Reading the interface between a nanobody and a MerR regulator

The surface covered by this nanobody was mostly helical, with a few adjoining loops, and mixed hydrophobic side chains with charged ones. It belonged to a DNA-binding transcriptional regulator of the MerR family, from Actinomycetes.

Target sequence: MDVRVKAEIGRVMKIGELAQRTGVSVRALRYYDEQGLLRPQRTPGGYREFDPRDVVLVARIQTLISAGLNTDLIAEVLHCFSDGGAGETPSPTCAEMVAELSAARDRMLGRIEQLEESCRLLAAIIDAAPQPA

Starting nanobody: QVQLVESGGGLVQAGGSLRLSCAASGSTGLSFIMGWYRQAPGKQRELVAVIDSDGITYYADSVEGRSTISSDNAKNTVYLQLSSLKPEDTAVYYCNAYRVSSGGGSGYYDYWGQGTQVTVSS

Structure prediction before any mutation:
């Protein structure tokens, strides 16, 4: 069981401060917690307390969302990779995760190709345009 | 399993600089956030800086502008450059590798080095 008590690390932050430091809305941060991408501790009053390292974790989650991954796949990415040694071993679902990551990469490469083609077409239109003078 | 070994600590005069190194054995991979914490006697361990595999960083307010965290993923090594050192920076500096645990409930994997002493004389 890999449970850690955050109170022993000293400074913690509440969801509002995490939102400010990451540029991510409080609603999105709550959603990430609900999806298991963040694991804040709770105060006795029920408020979430975050580790300062969660600033970087949120930035990573945002990068993966921008790459087109849904939260289920992001959870797999955050979970599946291990050092291959005495740590966690890949689960059977890690093969499905690799296939989904490959598909996402291929979609992104296809989008890049489309944008490059659009840029070439725009350049041709610009070059064919009548000179102002 | 991840093992972390710090080096580069020592005695330095106020205003000086040090570079700390943390060598990781085993793969920290894409799932780990690497970082540095410090602990002065009688105080709680506090964050100094963290970095992920894509180079995204976060610094504690107390060292922002005076520290730079970087990584060499090919060598599995993370560096902390400290400059403009103050006596208040005197502490044991710990390397950390962190990720969210799998499954339900709360939890994180934390791996810690044994620490390296930094002493800043006035």
């Amino acid at each position: 069981m890999d449970v850690r008590v955050k109170a022993e690390i000293g400074r913690v932050m509440k969801i509002g401060e995490l939102a400010q430091r990451t540029g991510v809305s409080v609603r999105a941060l709550r959603y990430y917690d609900e999806q298991g991408l963040l694991r804040p501790q709770r105060t006795p009053g029920g408020y979430r307390e975050f580790d300062p390292r969660d600033v970087v974790l949120v930035a990573r989650i945002q990068t993966l969302i921008s790459a087109g991954l849904n939260t289920d796949l992001i959870a797999e990415v955050l979970h599946c990779f291990s050092d291959g040694g005495a740590g966690e071993t890949p689960s059977p679902t890690c093969a499905e995760m690799v296939a989904e990551l490959s598909a996402a990469r291929d979609r992104m490469l296809g989008r890049i190709e489309q944008l490059e083609e659009s840029c070439r077409l725009l350049a041709a239109i610009i070059d064919a345009a009548p000179q102002p003078a | 399993q991840v093992q972390l070994v710090e080096s580069g600590g020592g005695l330095v005069q106020a205003g000086g600089s040090l570079r700390l190194s943390c060598a990781a054995s085993g793969s920290t991979g894409l799932s780990f956030i690497m970082g540095w914490y410090r602990q002065a006697p009688g105080k709680q361990r506090e964050l100094v800086a963290v970095i992920d595999s894509d180079g995204i960083t976060y610094y504690a307010d107390s060292v922002e502008g005076r520290s730079t965290i970087s990584s060499d993923n090919a060598k599995n090594t993370v560096y902390l450059q400290l400059s403009s050192l103050k006596p208040e920076d005197t502490a044991v500096y710990y390397c950390n590798a962190y990720r969210v645990s799998s499954g339900g409930g709360s939890g994180y994997y934390d791996y810690w080095g044994q620490g390296t002493q930094v002493t800043v004389s006035s």

All structures and effects here came from computed models of the interface, and none was measured. Numbering runs sequentially along each chain, without an antibody scheme. Each mutant was built on the best design so far, the current lead, beginning with a nanobody that could not be placed reliably on the target.

After S27R in CDR1 and Y109T in CDR3, the binder showed about the same predicted affinity as the starting design. Neither version had a dependable binding position, so there were no contacts to compare, and the start remained the current lead.

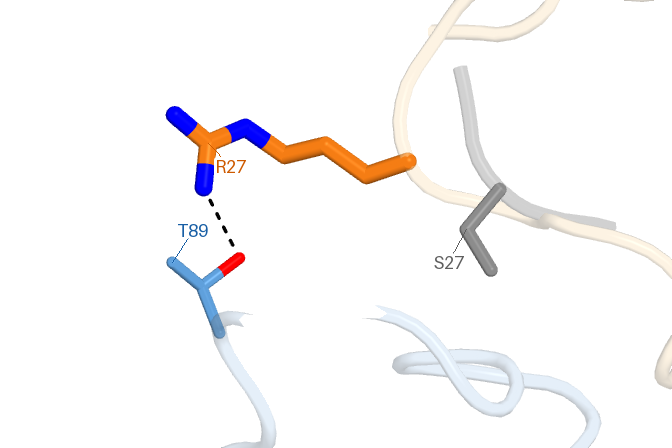
S27R near target T89, with the old binder laid onto the new pose; close-ups show the old side chain in gray, the new in orange and target residues in blue. The close-ups each come from a single predicted structure, whose polar contacts are dashed; the description keeps to bonds found in a majority of the models.

The way I read it, L30F in CDR1 with G103R in CDR3 was a predicted gain for binding. The nanobody now had a defined position. F30 lay against target R60 and V77, and its backbone hydrogen-bonded to that arginine. R103 formed a salt bridge with target D72, hydrogen-bonded to Q35 and rested on A75. An aromatic ring and a long, charged side chain plausibly provided two anchors, though their shares could not be separated. This became the current lead.

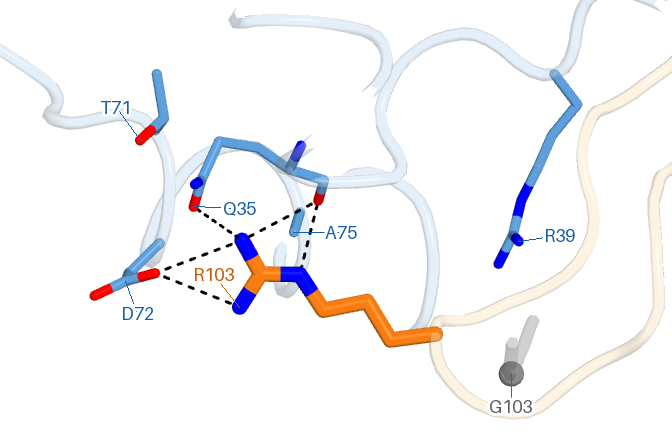
G103R with target Q35, R39, T71, D72 and A75.

G29S in CDR1 and Y58D in CDR2 rendered the modelled binder far less sticky, with no reliable placement. G29 had made no lasting contact, while Y58 had covered target M13, R21, P52 and V55 and hydrogen-bonded to R21. The cause could have been lost ring packing, lost glycine flexibility, or both.

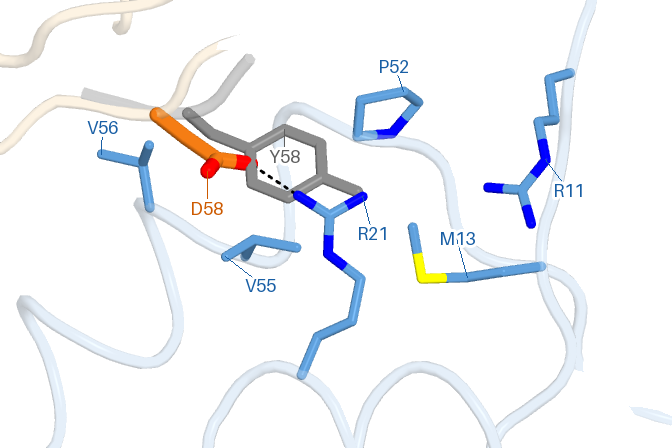
Y58D with target R11, M13, R21, P52, V55 and V56.

Predicted binding after R99I and V100L, both in CDR3, was far worse than that of the current lead. R99 had touched and hydrogen-bonded to target S82, and V100 had leaned on target R39. Isoleucine cannot make that side-chain bond, and leucine needs more room than valine, so either might explain why the complex became uncertain.

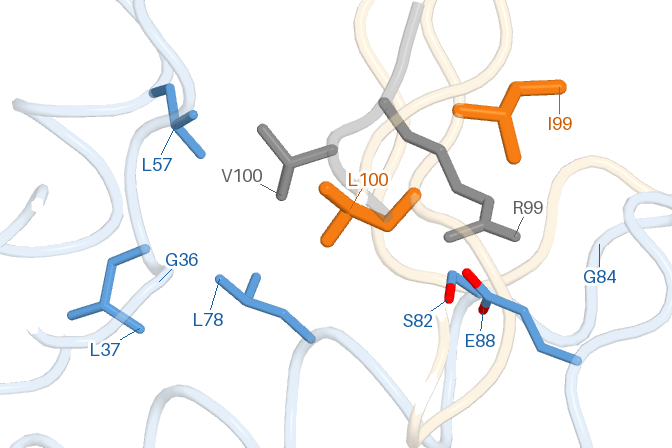
V100L and R99I laid onto the earlier design's pose, near target L37, L57, L78 and S82.

The computed call for S53F and Y58R in CDR2 was a large loss. Binder S53 had hydrogen-bonded to target R60, and Y58 had sat against target R21. Phenylalanine removed the hydroxyl, while arginine would have brought a positive charge near another. Both were plausible liabilities, but no trustworthy complex remained to check them in.

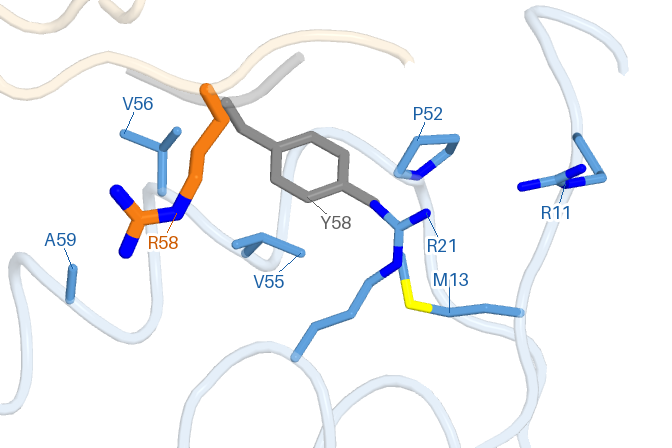
Y58R with target M13, R21, P52 and V55.

With S102A and Y108R in CDR3, predicted affinity was roughly level with the current lead, which stayed in place. The binder shifted. Position 102 traded a backbone hydrogen bond to target R39 and contact with H79 for packing on G36 and A75. Y108 had engaged target V5 and K6, whereas R108 bonded to the backbone of L38 and R39 and formed salt bridges with target D51 and D54. Its closeness to the positive target R53, plus framework contacts lost at target G10, may have cancelled those gains.

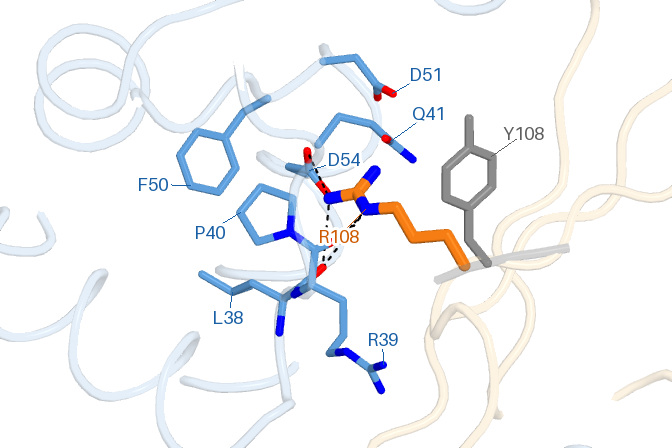
Y108R with target L38, R39, D51 and D54.

As I saw it, Y98L with S102A in CDR3 was a gain for modelled binding. L98 kept the tyrosine's packing on target R53 but gave up its hydrogen bond to target D54. A102 settled on target A75 and L78, a natural setting for a methyl group. Binder Y108 picked up the bond to target D54 and V100 reached target L57, while Y58 lost its bond to target R21. The smaller side chains may have let the loop seat better, and both went into the current lead.

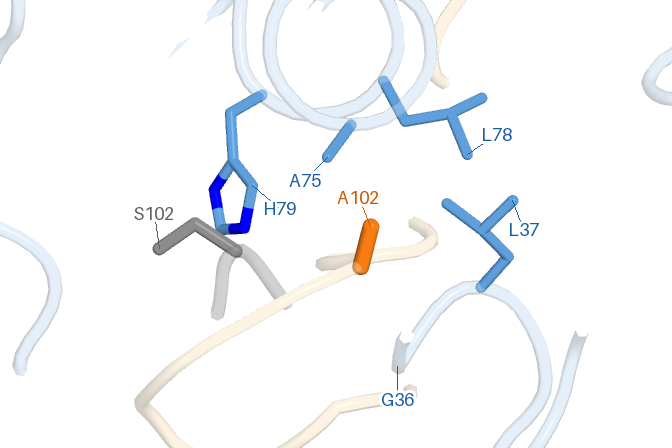
S102A near target G36, A75, L78 and H79, with the old binder laid onto the new pose.

G29S and Y58D, tried on this new background, left the binder far less sticky in the prediction. G29 still had no steady partner, and Y58 still packed on target M13, R21, P52 and V55. The binding position again became unreliable, and the two changes remained inseparable.

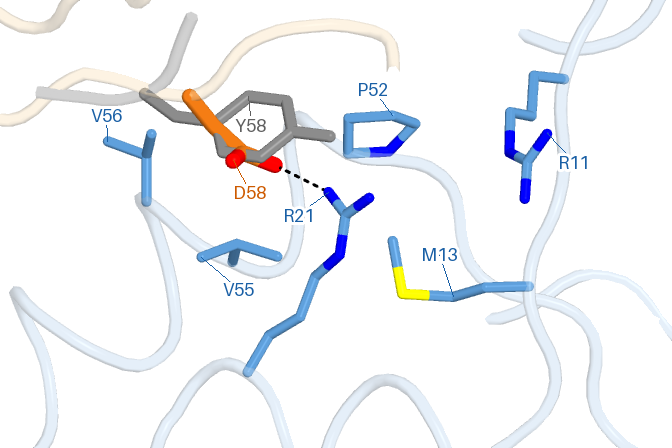
Y58D beside target M13, R21, P52 and V55.

Binding after I33N in CDR1 and I56E in CDR2 was predicted to be much poorer than the current lead's. I33 had covered target V56 and L57, and binder I56 had covered target V56 and A59. An amide and a carboxylate are costly to bury against such hydrophobic residues, which probably explains why no convincing complex formed.

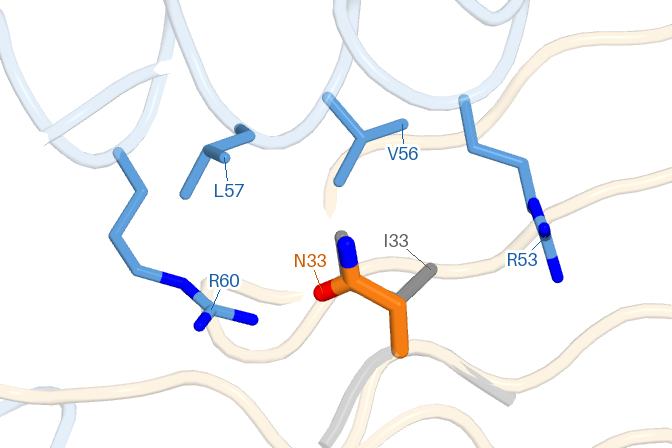
I33N laid onto the earlier design's pose, with target R53, V56, L57 and R60.

For I33L in CDR1 and Y109I in CDR3, the predicted verdict was a gain. L33 packed on target V56, where isoleucine had touched both V56 and L57, and framework L47 gained contact with target R53. Position 109 had no steady contact before or after. These small differences did not really explain the improvement, but the pair became part of the current lead.

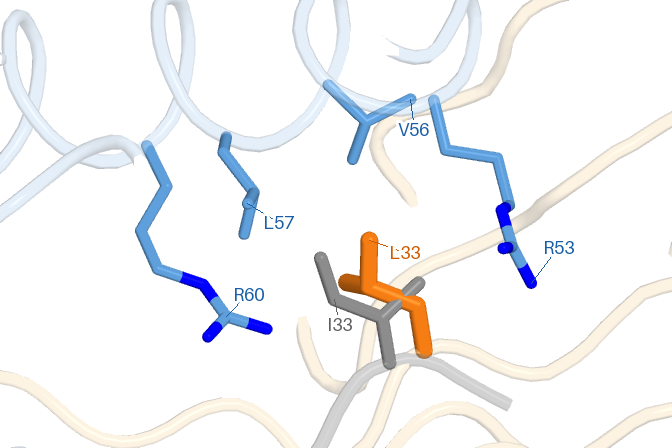
I33L with target R53, V56, L57 and R60.

After S31G in CDR1 and Y58D, the binder showed a large drop in predicted affinity and lost its defined position. S31 had rested on target F81 and S82, and Y58 on target R21, P52 and V55. Glycine may have removed a useful contact and loosened CDR1, although the missing tyrosine ring could also have mattered.

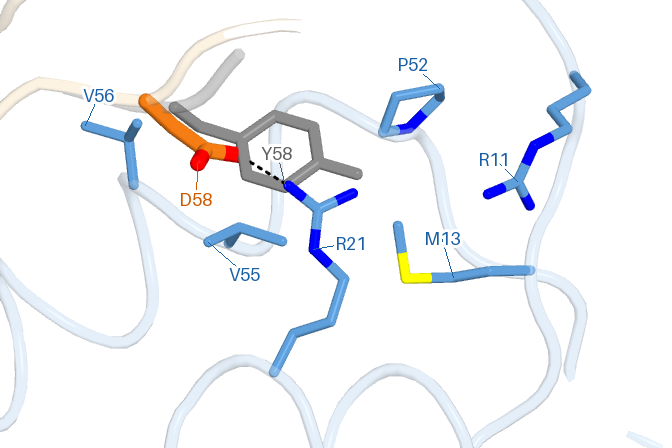
Y58D among target R11, R21, P52 and V55.

By my reading, D54G with Y58D in CDR2 was a predicted gain for binding. Binder position 54 had no steady contact in either form. D58 gave up the ring's packing on target P52, kept V55 and formed a salt bridge with target R21, which binder D61 stopped making. Binder L47 now reached target P52, and I56 reached target R60. Aspartate was therefore workable at 58. The earlier losses may have come from its partner changes, or G54 may have accommodated it by freeing the loop and removing a nearby negative charge. This mutant became the current lead.

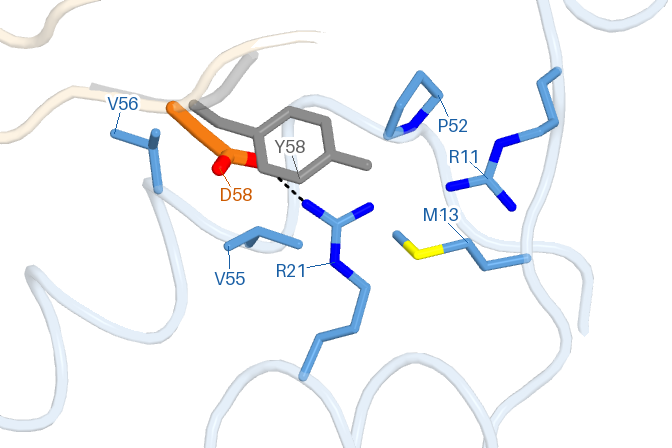
Y58D shown with target R21, P52, V55 and V56.

L33Y in CDR1 and D110E in CDR3 made the binder much less sticky in the model, with no credible placement. L33 had been touching target V56 and L57, and D110 had formed a salt bridge with target R53. Tyrosine may have been too bulky, or glutamate's extra carbon may have misplaced the charge.

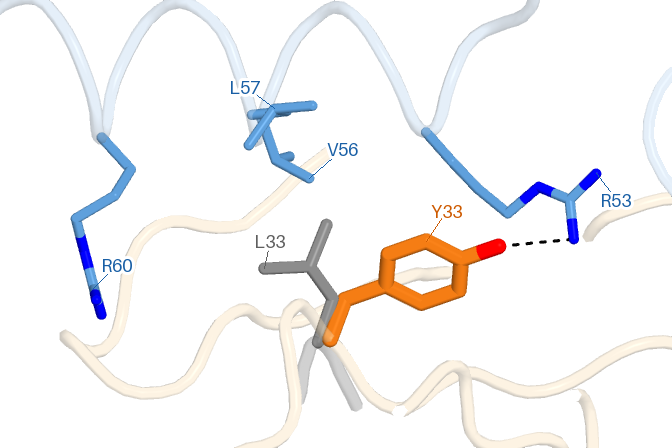
L33Y with target R53, V56, L57 and R60.

Expected binding after I56N in CDR2 and S101F in CDR3 fell far below that of the current lead, and the complex became uncertain. I56 had packed on target V56, A59 and R60, so asparagine again put a polar group on a hydrophobic patch. S101 had bonded to target R39 through its backbone, which phenylalanine could do only if its ring found room.

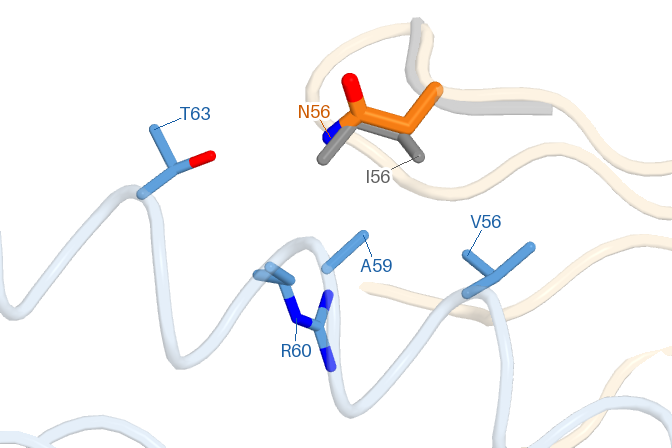
I56N laid onto the earlier design's pose, with target V56, A59, R60 and T63.

The prediction for L33W in CDR1 and L98D in CDR3 was a heavy loss, without a dependable binding position. Tryptophan probably crowded target V56 and L57, where leucine had fitted. L98 had packed on target R53, and although aspartate might seem a natural partner for arginine, it offered little to replace that packing.

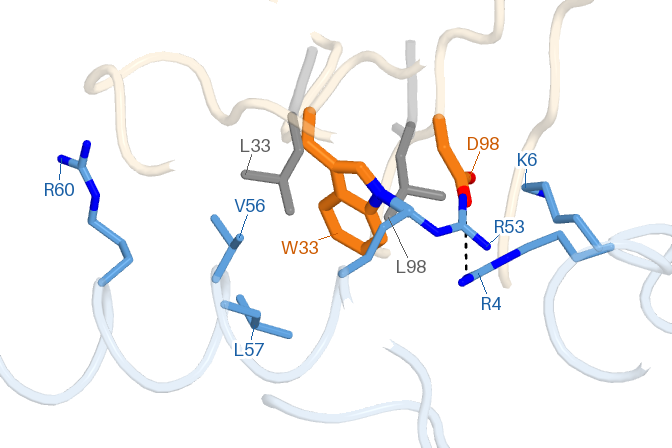
L33W and L98D with target R53, V56, L57 and R60.

After D52F in CDR2 and L98Q in CDR3, predicted affinity was far lower than the current lead's. Binder D52 had touched target V56 and formed a salt bridge with R60, which phenylalanine cannot do. Glutamine also made the contact with target R53 more polar. With the placement unresolved, neither could be singled out.

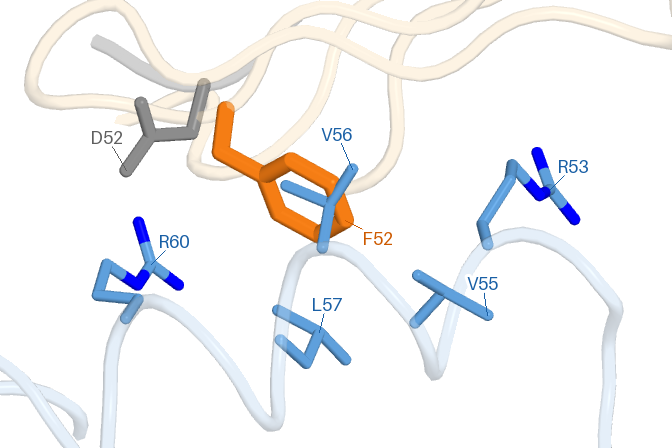
D52F laid onto the earlier design's pose, with target R53, V56, L57 and R60.

I read L98Q with G107Q in CDR3 as a large loss for predicted binding. Q98 still packed on target R53 and even added a hydrogen bond to it. G107 had only grazed target R39, and Q107 had no steady contact. Elsewhere, binder F30, S31 and Y37 lost packing on target F81, S82 and R53, respectively. The extra bond apparently did not make up for a poorer overall fit.

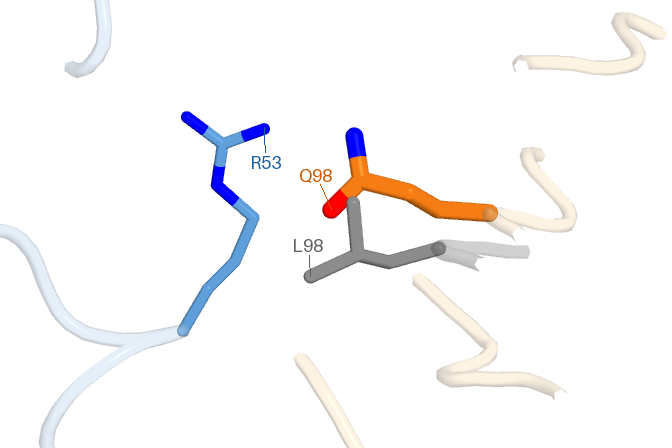
L98Q with target R53.

The best design was therefore the D54G and Y58D mutant, which also carried L30F, I33L, Y98L, S102A, G103R and Y109I. Its predicted binding was far better than the start's, with moderate confidence in the interface.

Final nanobody: QVQLVESGGGLVQAGGSLRLSCAASGSTGFSFLMGWYRQAPGKQRELVAVIDSGGITDYADSVEGRSTISSDNAKNTVYLQLSSLKPEDTAVYYCNALRVSARGGSGYIDYWGQGTQVTVSS

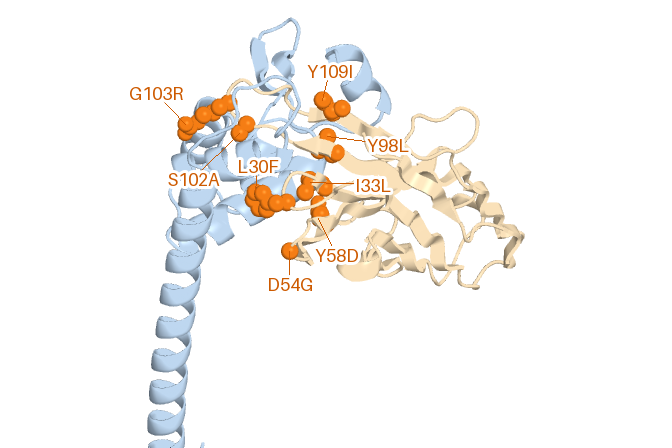
The final complex, with the target in pale blue, the binder in pale orange and side chains that differ from the start as orange spheres.

The predictions favored hydrophobic contacts combined with well-placed charges. Binder F30 spread an aromatic ring over target R60, L64, V77, L78 and F81, with S31 alongside on F81 and S82. Medium aliphatic side chains at binder 33, 56 and 100 covered target V56, L57 and A59, and the small A102 fitted against target A75 and L78.

Target R53 was held by packing from binder L47, V50 and L98, hydrogen bonds from Y37 and N96, and a salt bridge from D110. Binder D52 and D58 paired with target R60 and R21, and binder R103 with target D72. Binder S101 and Y108 hydrogen-bonded to target R39.

The models argued against polar residues at binder 33, 56 and 98, large rings at 33, and disturbing the aspartates at 52 and 110. They favored keeping G29 and S31, and supported D58 only alongside G54. Since every mutant carried two changes, these preferences remain inferences about individual positions.